Scientist: The target is Tdpoz3, from Araneoidea: MCISNSVVGEMYKADDLKEDFETLYAEGILSDVKLRTANFTFQAHKNILSVRSPVFRAMFTTEMKEKTQECIDIPDLEDDTLHKMLLYVYTNS

The starting nanobody, numbered sequentially, is: EVQLVESGGGLVQTGDSLRLSCAASGSTSNILFMAWFRQAPGKQRELVARVAKTGTAQYADFAKVRFTISRDTAKQTVYLQMSSLRPEDTAVYYCAVTRNGEYYWGQGTQVTVSS

Predicted complex (target, then binder):
């Protein structure tokens, strides 16, 4: 599949990549993994997690079954803790 | 900085409905999420629901059927409509917002559901 010149010319005006990554996290745009606490499911992106966390990098690069790679249970982690961690991962905030 | 004022808590009976409200004031631009958490005695604080600035809402499993989160952008107010309340919903409910990488919390409003 080839991307035309007209598609390349229609880019968002990027003032701040931090805001773009906040949106990526908040909206789950093209998310490919779910992180599940005891009661809540967060959407996330394997490439972002892998670049920011050696634990996630190891988890995603050691071959696992496709279902195991789609959803990761973290039942002992509090919801607000995971949210703060994800916000930091995506925005360095 | 953001100030949060919660209202709508109280004592109700099993099966009743309640609507919680939380108004944000101060520096309210760039709020990423408005959310409701709850904490019952002796339990961890848990996320009930959150709504992004675009209106996308996400719910804890226990809340998906019985609770509805909504956001009034003009008033910078978040609501939690709770229906078919059960004794296990008894908790302090906290409003929270995420702005510029920081959490801001309300003082909480008590919801007590008697059998």
């Amino acid at each position: 599949m080839c991307i035309s010149n007209s598609v390349v010319g229609e880019m968002y005006k990027a003032d701040d990549l931090k805001e773009d990554f906040e949106t990526l996290y908040a909206e789950g745009i093209l998310s490919d993994v779910k992180l599940r606490t005891a009661n809540f499911t967060f959407q996330a992106h394997k490439n972002i997690l892998s670049v920011r966390s050696p634990v996630f990098r190891a988890m995603f690069t050691t071959e696992m079954k496709e279902k195991t790679q789609e959803c990761i249970d973290i039942p002992d982690l509090e919801d607000d803790t995971l949210h703060k961690m994800l916000l930091y991962v995506y925005t360095n905030s | 900085e953001v100030q949060l004022v919660e209202s709508g808590g109280g004592l109700v009976q099993t099966g009743d409905s309640l609507r919680l409200s939380c108004a944000a004031s101060g520096s309210t631009s760039n709020i990423l999420f408005m959310a409701w958490f709850r904490q019952a005695p002796g339990k961890q604080r848990e996320l009930v629901a959150r709504v992004a600035k675009t209106g996308t809402a996400q719910y804890a499993d226990f809340a998906k059927v019985r609770f509805t989160i909504s956001r009034d952008t003009a008033k910078q107010t978040v609501y939690l409509q709770m229906s078919s309340l059960r004794p296990e919903d008894t908790a302090v409910y906290y409003c929270a917002v995420t702005r510029n990488g920081e959490y801001y919390w309300g003082q909480g409003t008590q919801v007590t559901v008697s059998s």

How does it sit?

Colleague: Every structure and outcome here is a computed prediction, with no assay behind it. The binder's CDR1 rests on the target helix bearing E22, Y25 and A26, while CDR2 reaches E27, F40 and H83. CDR3 meets the helix bearing D80, H83 and K84, and the framework lies along N39, F40 and E78 to D80.

Scientist: The binder's L32 packs against target E22 and A26, and its A52 grazes A26 and E27. Do L32→R and A52→F sacrifice binding strength?

Colleague: Yes, predicted strength falls sharply. No reliable pose emerges, and this round cannot separate the replacements.

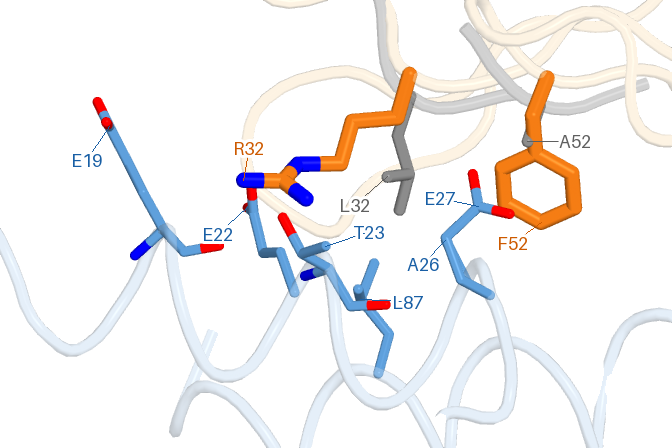
L32→R and A52→F overlaid on the earlier pose near target E22, A26 and E27, with old side chains gray, new ones orange and target residues blue. In every panel, a dashed line is a polar contact in that particular model; a bond that most other predictions lack is treated as absent in the text.

Scientist: Categorise A52→F alone, in CDR2 beside target A26 and E27.

Colleague: Strongly affinity-reducing, as modelled, with no dependable pose. A phenyl ring probably cannot fit where a methyl group sits.

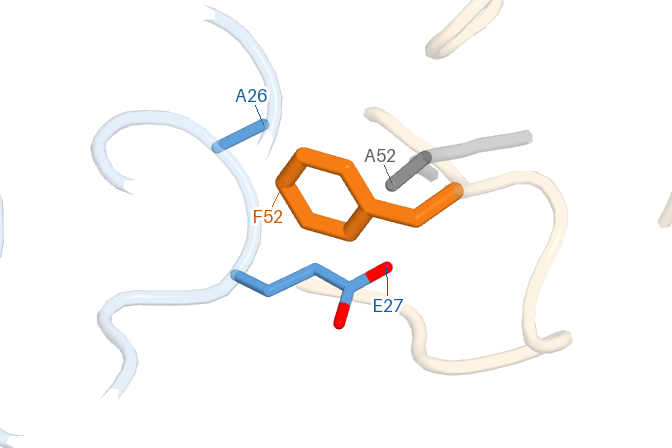
A52→F beside target A26 and E27.

Scientist: Does L32→R with A57→P make a better or worse binder? A57, in CDR2, has no steady target contact.

Colleague: A worse one, by prediction. The pose is uncertain, and either replacement could be responsible.

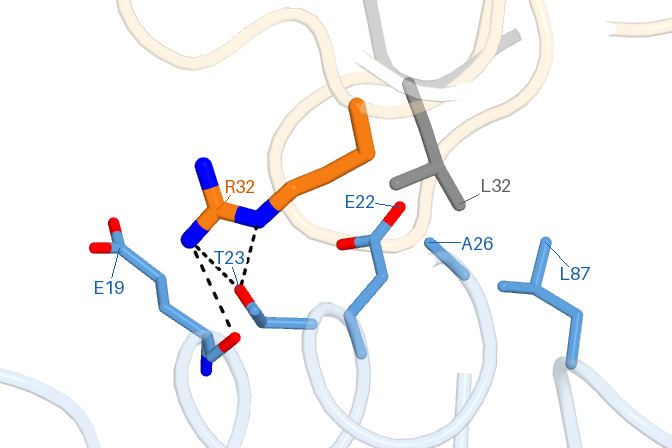
L32→R near target E22 and A26.

Scientist: In CDR3, T98 hydrogen-bonds to target H83. Does T98→D with A57→P sacrifice strength?

Colleague: No, predicted strength is preserved. D98 keeps that bond and packs against H83, so another polar partner seems acceptable. P57 stays clear of the target. The starting design remains the current lead.

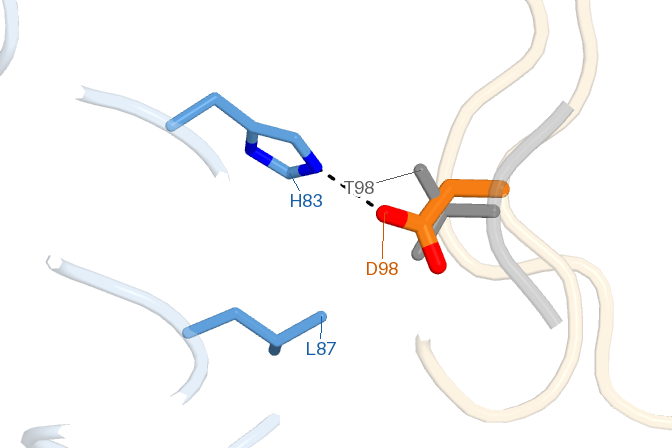
T98→D near target H83 and L87.

Scientist: Categorise L32→R alone, replacing the leucine against target E22 and A26.

Colleague: Affinity-reducing in the prediction, without a trustworthy pose. Nearby glutamates might seem to invite arginine, but compact nonpolar packing apparently matters more.

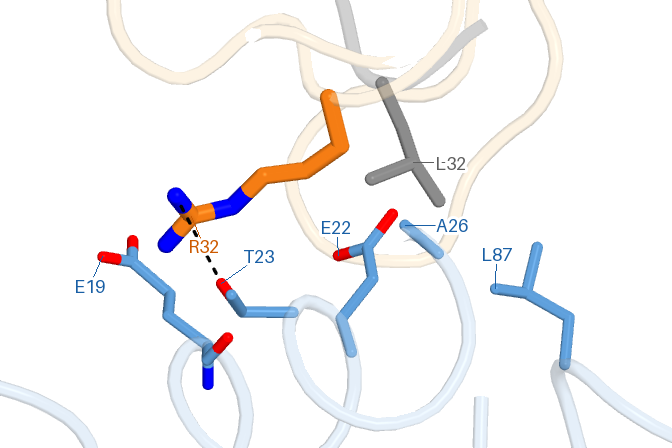
L32→R near target E19, E22 and A26.

Scientist: Is the binder better or worse with L32→W and Y59→R? Y59, in CDR2, only brushes target F40.

Colleague: Worse, as computed, and its placement is unresolved. Tryptophan may crowd the helix, though R59 could also be responsible.

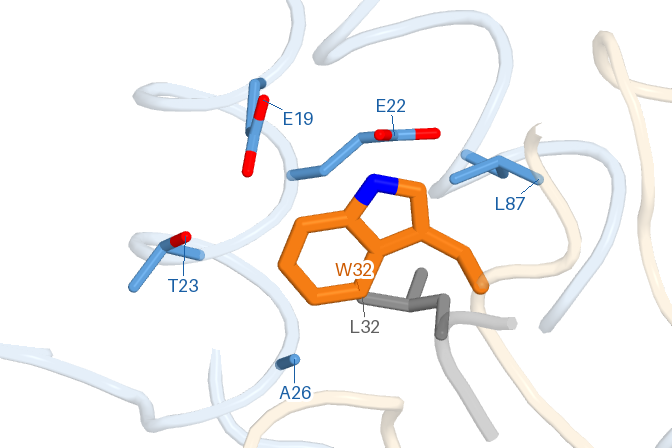
L32→W near target E22 and A26.

Scientist: In CDR2, R50 hydrogen-bonds to target Y25 and H83 and packs against F40 and F42. Does R50→I with Y59→V sacrifice strength?

Colleague: Yes, the predicted loss is large, with no reliable pose. Isoleucine may be too short for this aromatic patch, although both positions change.

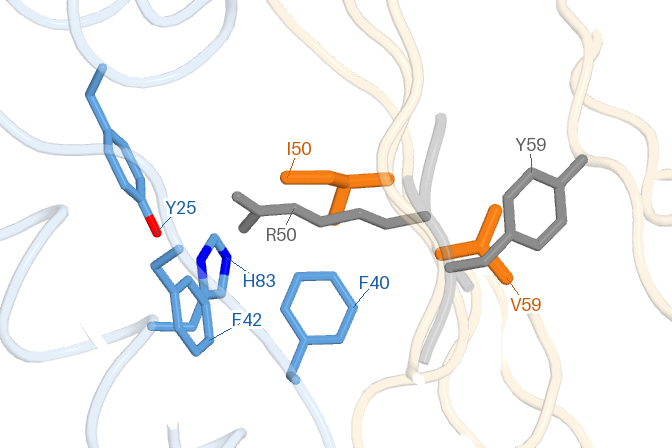
R50→I and Y59→V near target Y25, F40, F42 and H83.

Scientist: Categorise R50→W with Y59→V, starting from the same contacts.

Colleague: Affinity-neutral, as modelled. W50 packs against target F40 without arginine's hydrogen bonds, and the binder's Q58 gains a bond to the target's T41 backbone. V59 is shared with the previous round, so position 50 makes the difference. A broad ring plausibly fills space that isoleucine cannot.

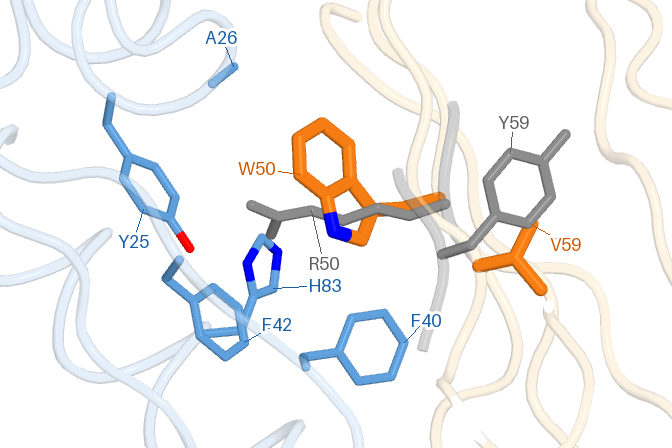
R50→W and Y59→V near target Y25, F40, F42 and H83.

Scientist: In CDR1, F33 packs against target Y25, A26 and H83. Do F33→W and Y59→F make a better or worse binder?

Colleague: A worse one, by prediction, with no settled pose. The larger ring may fit poorly, but its effect is not isolated.

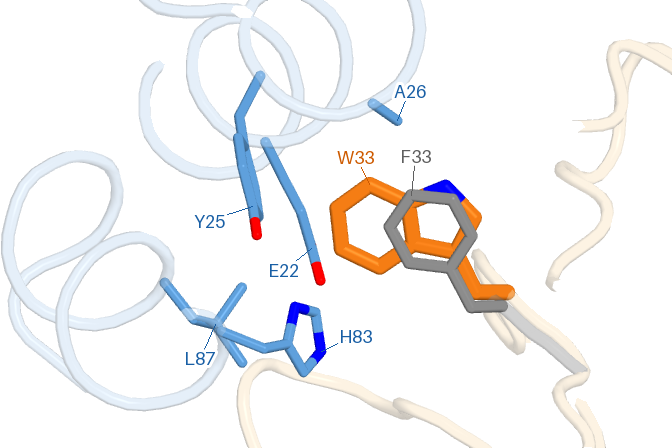
F33→W near target Y25, A26 and H83.

Scientist: In CDR3, Y103 packs against target D80, H83 and K84 and hydrogen-bonds to H83. Does Y103→T with Y59→M sacrifice strength?

Colleague: No, predicted strength improves greatly, and this becomes the current lead. T103 only skims those residues, and M59 only skims F40. The binder's Q58 gains a hydrogen bond to the target's A26 backbone, while R50 leaves F40. Losing bulk may let the binder settle better, but neither replacement earns sole credit.

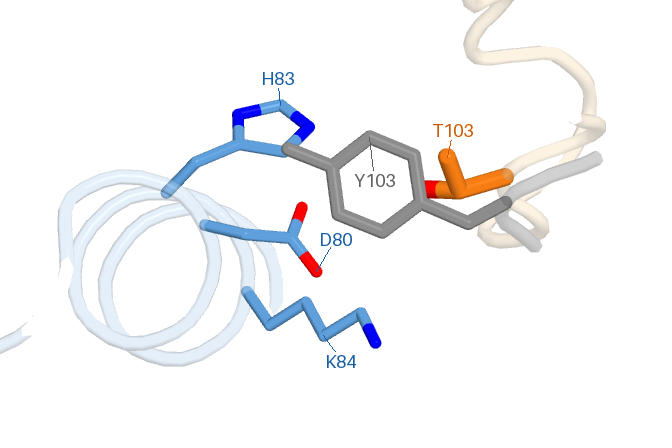
Y103→T near target D80, H83 and K84.

Scientist: The current lead's R50 still bonds to target Y25 and H83 and packs against F42. Categorise R50→V.

Colleague: Strongly affinity-reducing, as computed, with no dependable pose. Valine, like isoleucine, probably offers neither arginine's reach nor tryptophan's breadth.

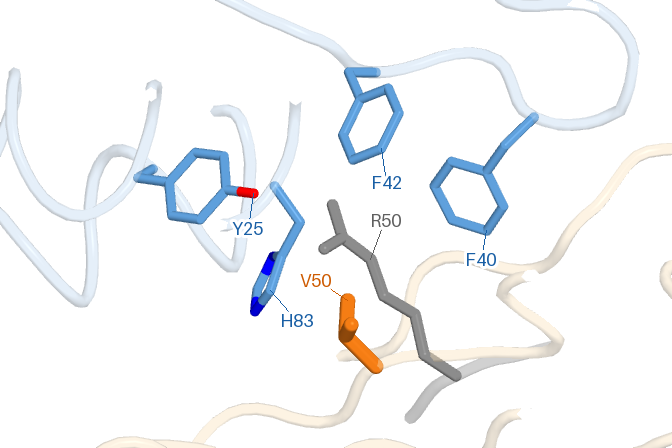
R50→V near target Y25, F42 and H83.

Scientist: T103 makes only glancing contact with target D80, H83 and K84. Is the binder better or worse with T103→N?

Colleague: Better, by prediction, and this is now the current lead. N103 hydrogen-bonds to H83, and the binder's T98 gains packing against target L87. The amide seems to reach the histidine without tyrosine's bulk.

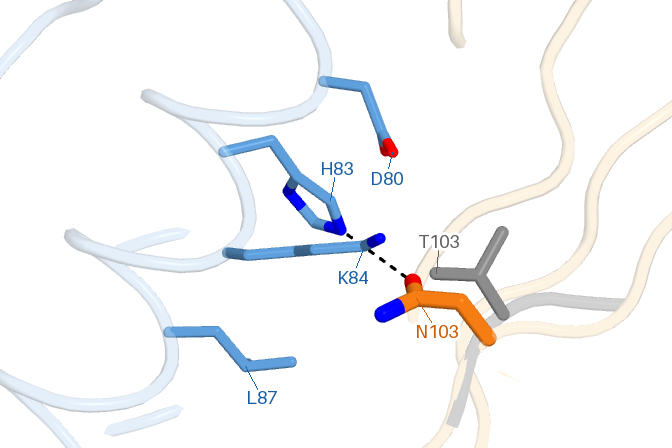
T103→N near target D80, H83, K84 and L87.

Scientist: Does R50→N sacrifice strength, given arginine's bonds to target Y25 and H83?

Colleague: Yes, predicted strength drops steeply and the pose is unresolved. Polarity without length appears insufficient here.

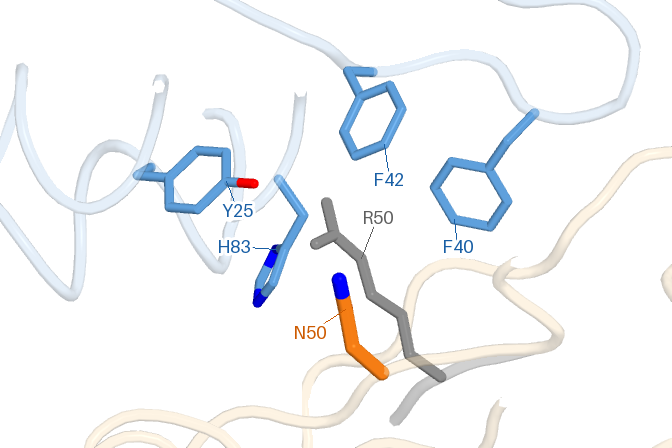
R50→N near target Y25, F42 and H83.

Scientist: Categorise F33→W alone, where phenylalanine meets target Y25, A26 and H83.

Colleague: Strongly affinity-reducing in the model. W33 keeps A26 and H83 but loses Y25, suggesting that the larger ring sits awkwardly between the helices.

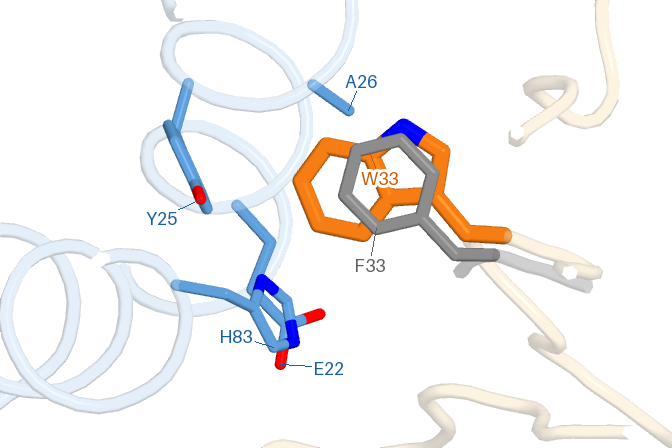
F33→W near target Y25, A26 and H83.

Scientist: In CDR2, T54 bonds to and packs against target E27, while N103 bonds to H83. Do T54→S and N103→Y make a better or worse binder?

Colleague: A much worse one, as predicted. S54 keeps the bond but loses the packing. Y103 packs against D80 and H83 without a hydrogen bond, and the binder's Q58 loses its bond to A26. That fits tyrosine being too bulky, though the missing threonine methyl may contribute.

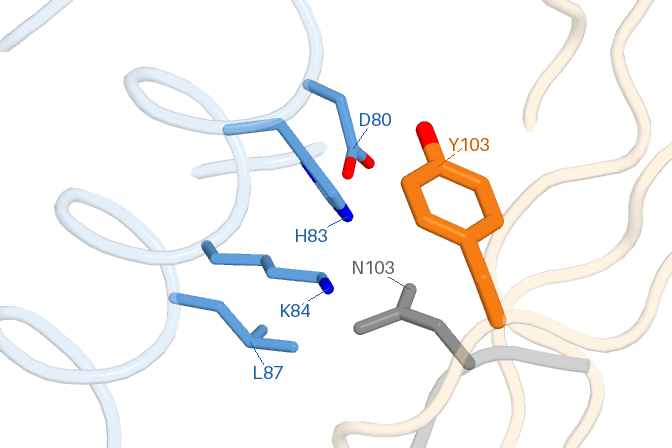
N103→Y near target D80, H83 and K84.

Scientist: Q58, in CDR2, bonds to the target's A26 backbone and packs against F40. Does Q58→W, with T54→V opposite E27, sacrifice strength?

Colleague: Yes, the computed loss is large, and no reliable pose emerges. Valine lacks the hydroxyl for E27 and tryptophan may crowd F40, so either could explain it.

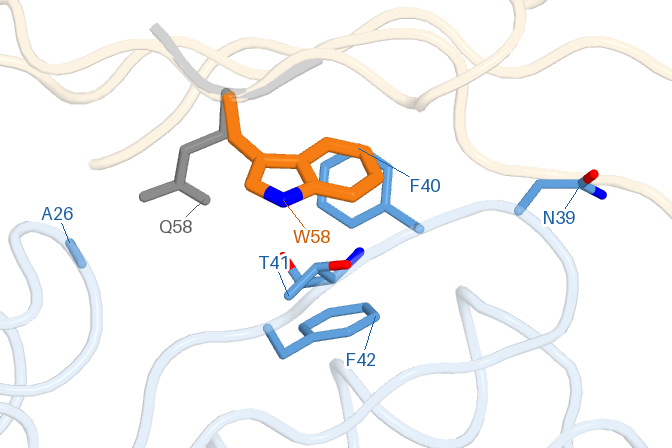
Q58→W overlaid on the earlier pose near target A26 and F40.

Scientist: Which design is best overall?

Colleague: The one carrying Y59→M and Y103→N, predicted to bind far better than the start, with a confidently modelled interface: EVQLVESGGGLVQTGDSLRLSCAASGSTSNILFMAWFRQAPGKQRELVARVAKTGTAQMADFAKVRFTISRDTAKQTVYLQMSSLRPEDTAVYYCAVTRNGENYWGQGTQVTVSS

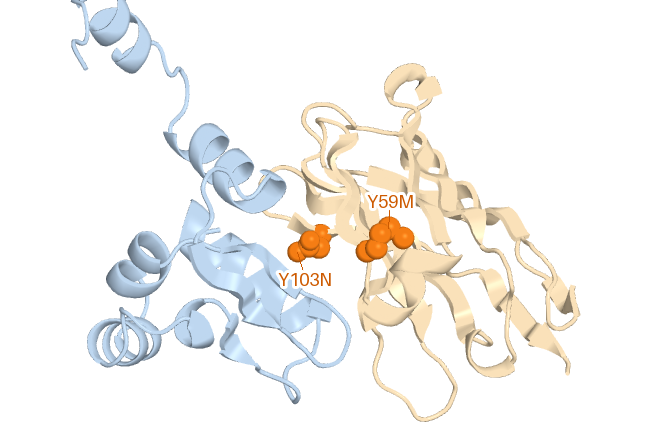
The final complex, with the target pale blue, the binder pale orange and side chains that differ from the start as orange spheres.

Scientist: What does this target want from a binder?

Colleague: The predictions favor moderate nonpolar side chains against the target's E22 to A26 stretch, namely binder L32 and F33, with a small residue at 52. Target H83 takes hydrogen bonds from binder R50, T98 and N103. Position 50 appears to need length or breadth, while 103 does best with a compact amide. The best design also keeps T54 and T56 bonded to target E27, Q58 on the A26 backbone, and framework contacts along N39, F40 and D79. M59 is retained, though its own contribution is unknown.

The predictions argue against arginine at 32, tryptophan at 33, phenylalanine at 52 and short side chains at 50. Tyrosine at 103 also looks unfavorable, although it never changes alone.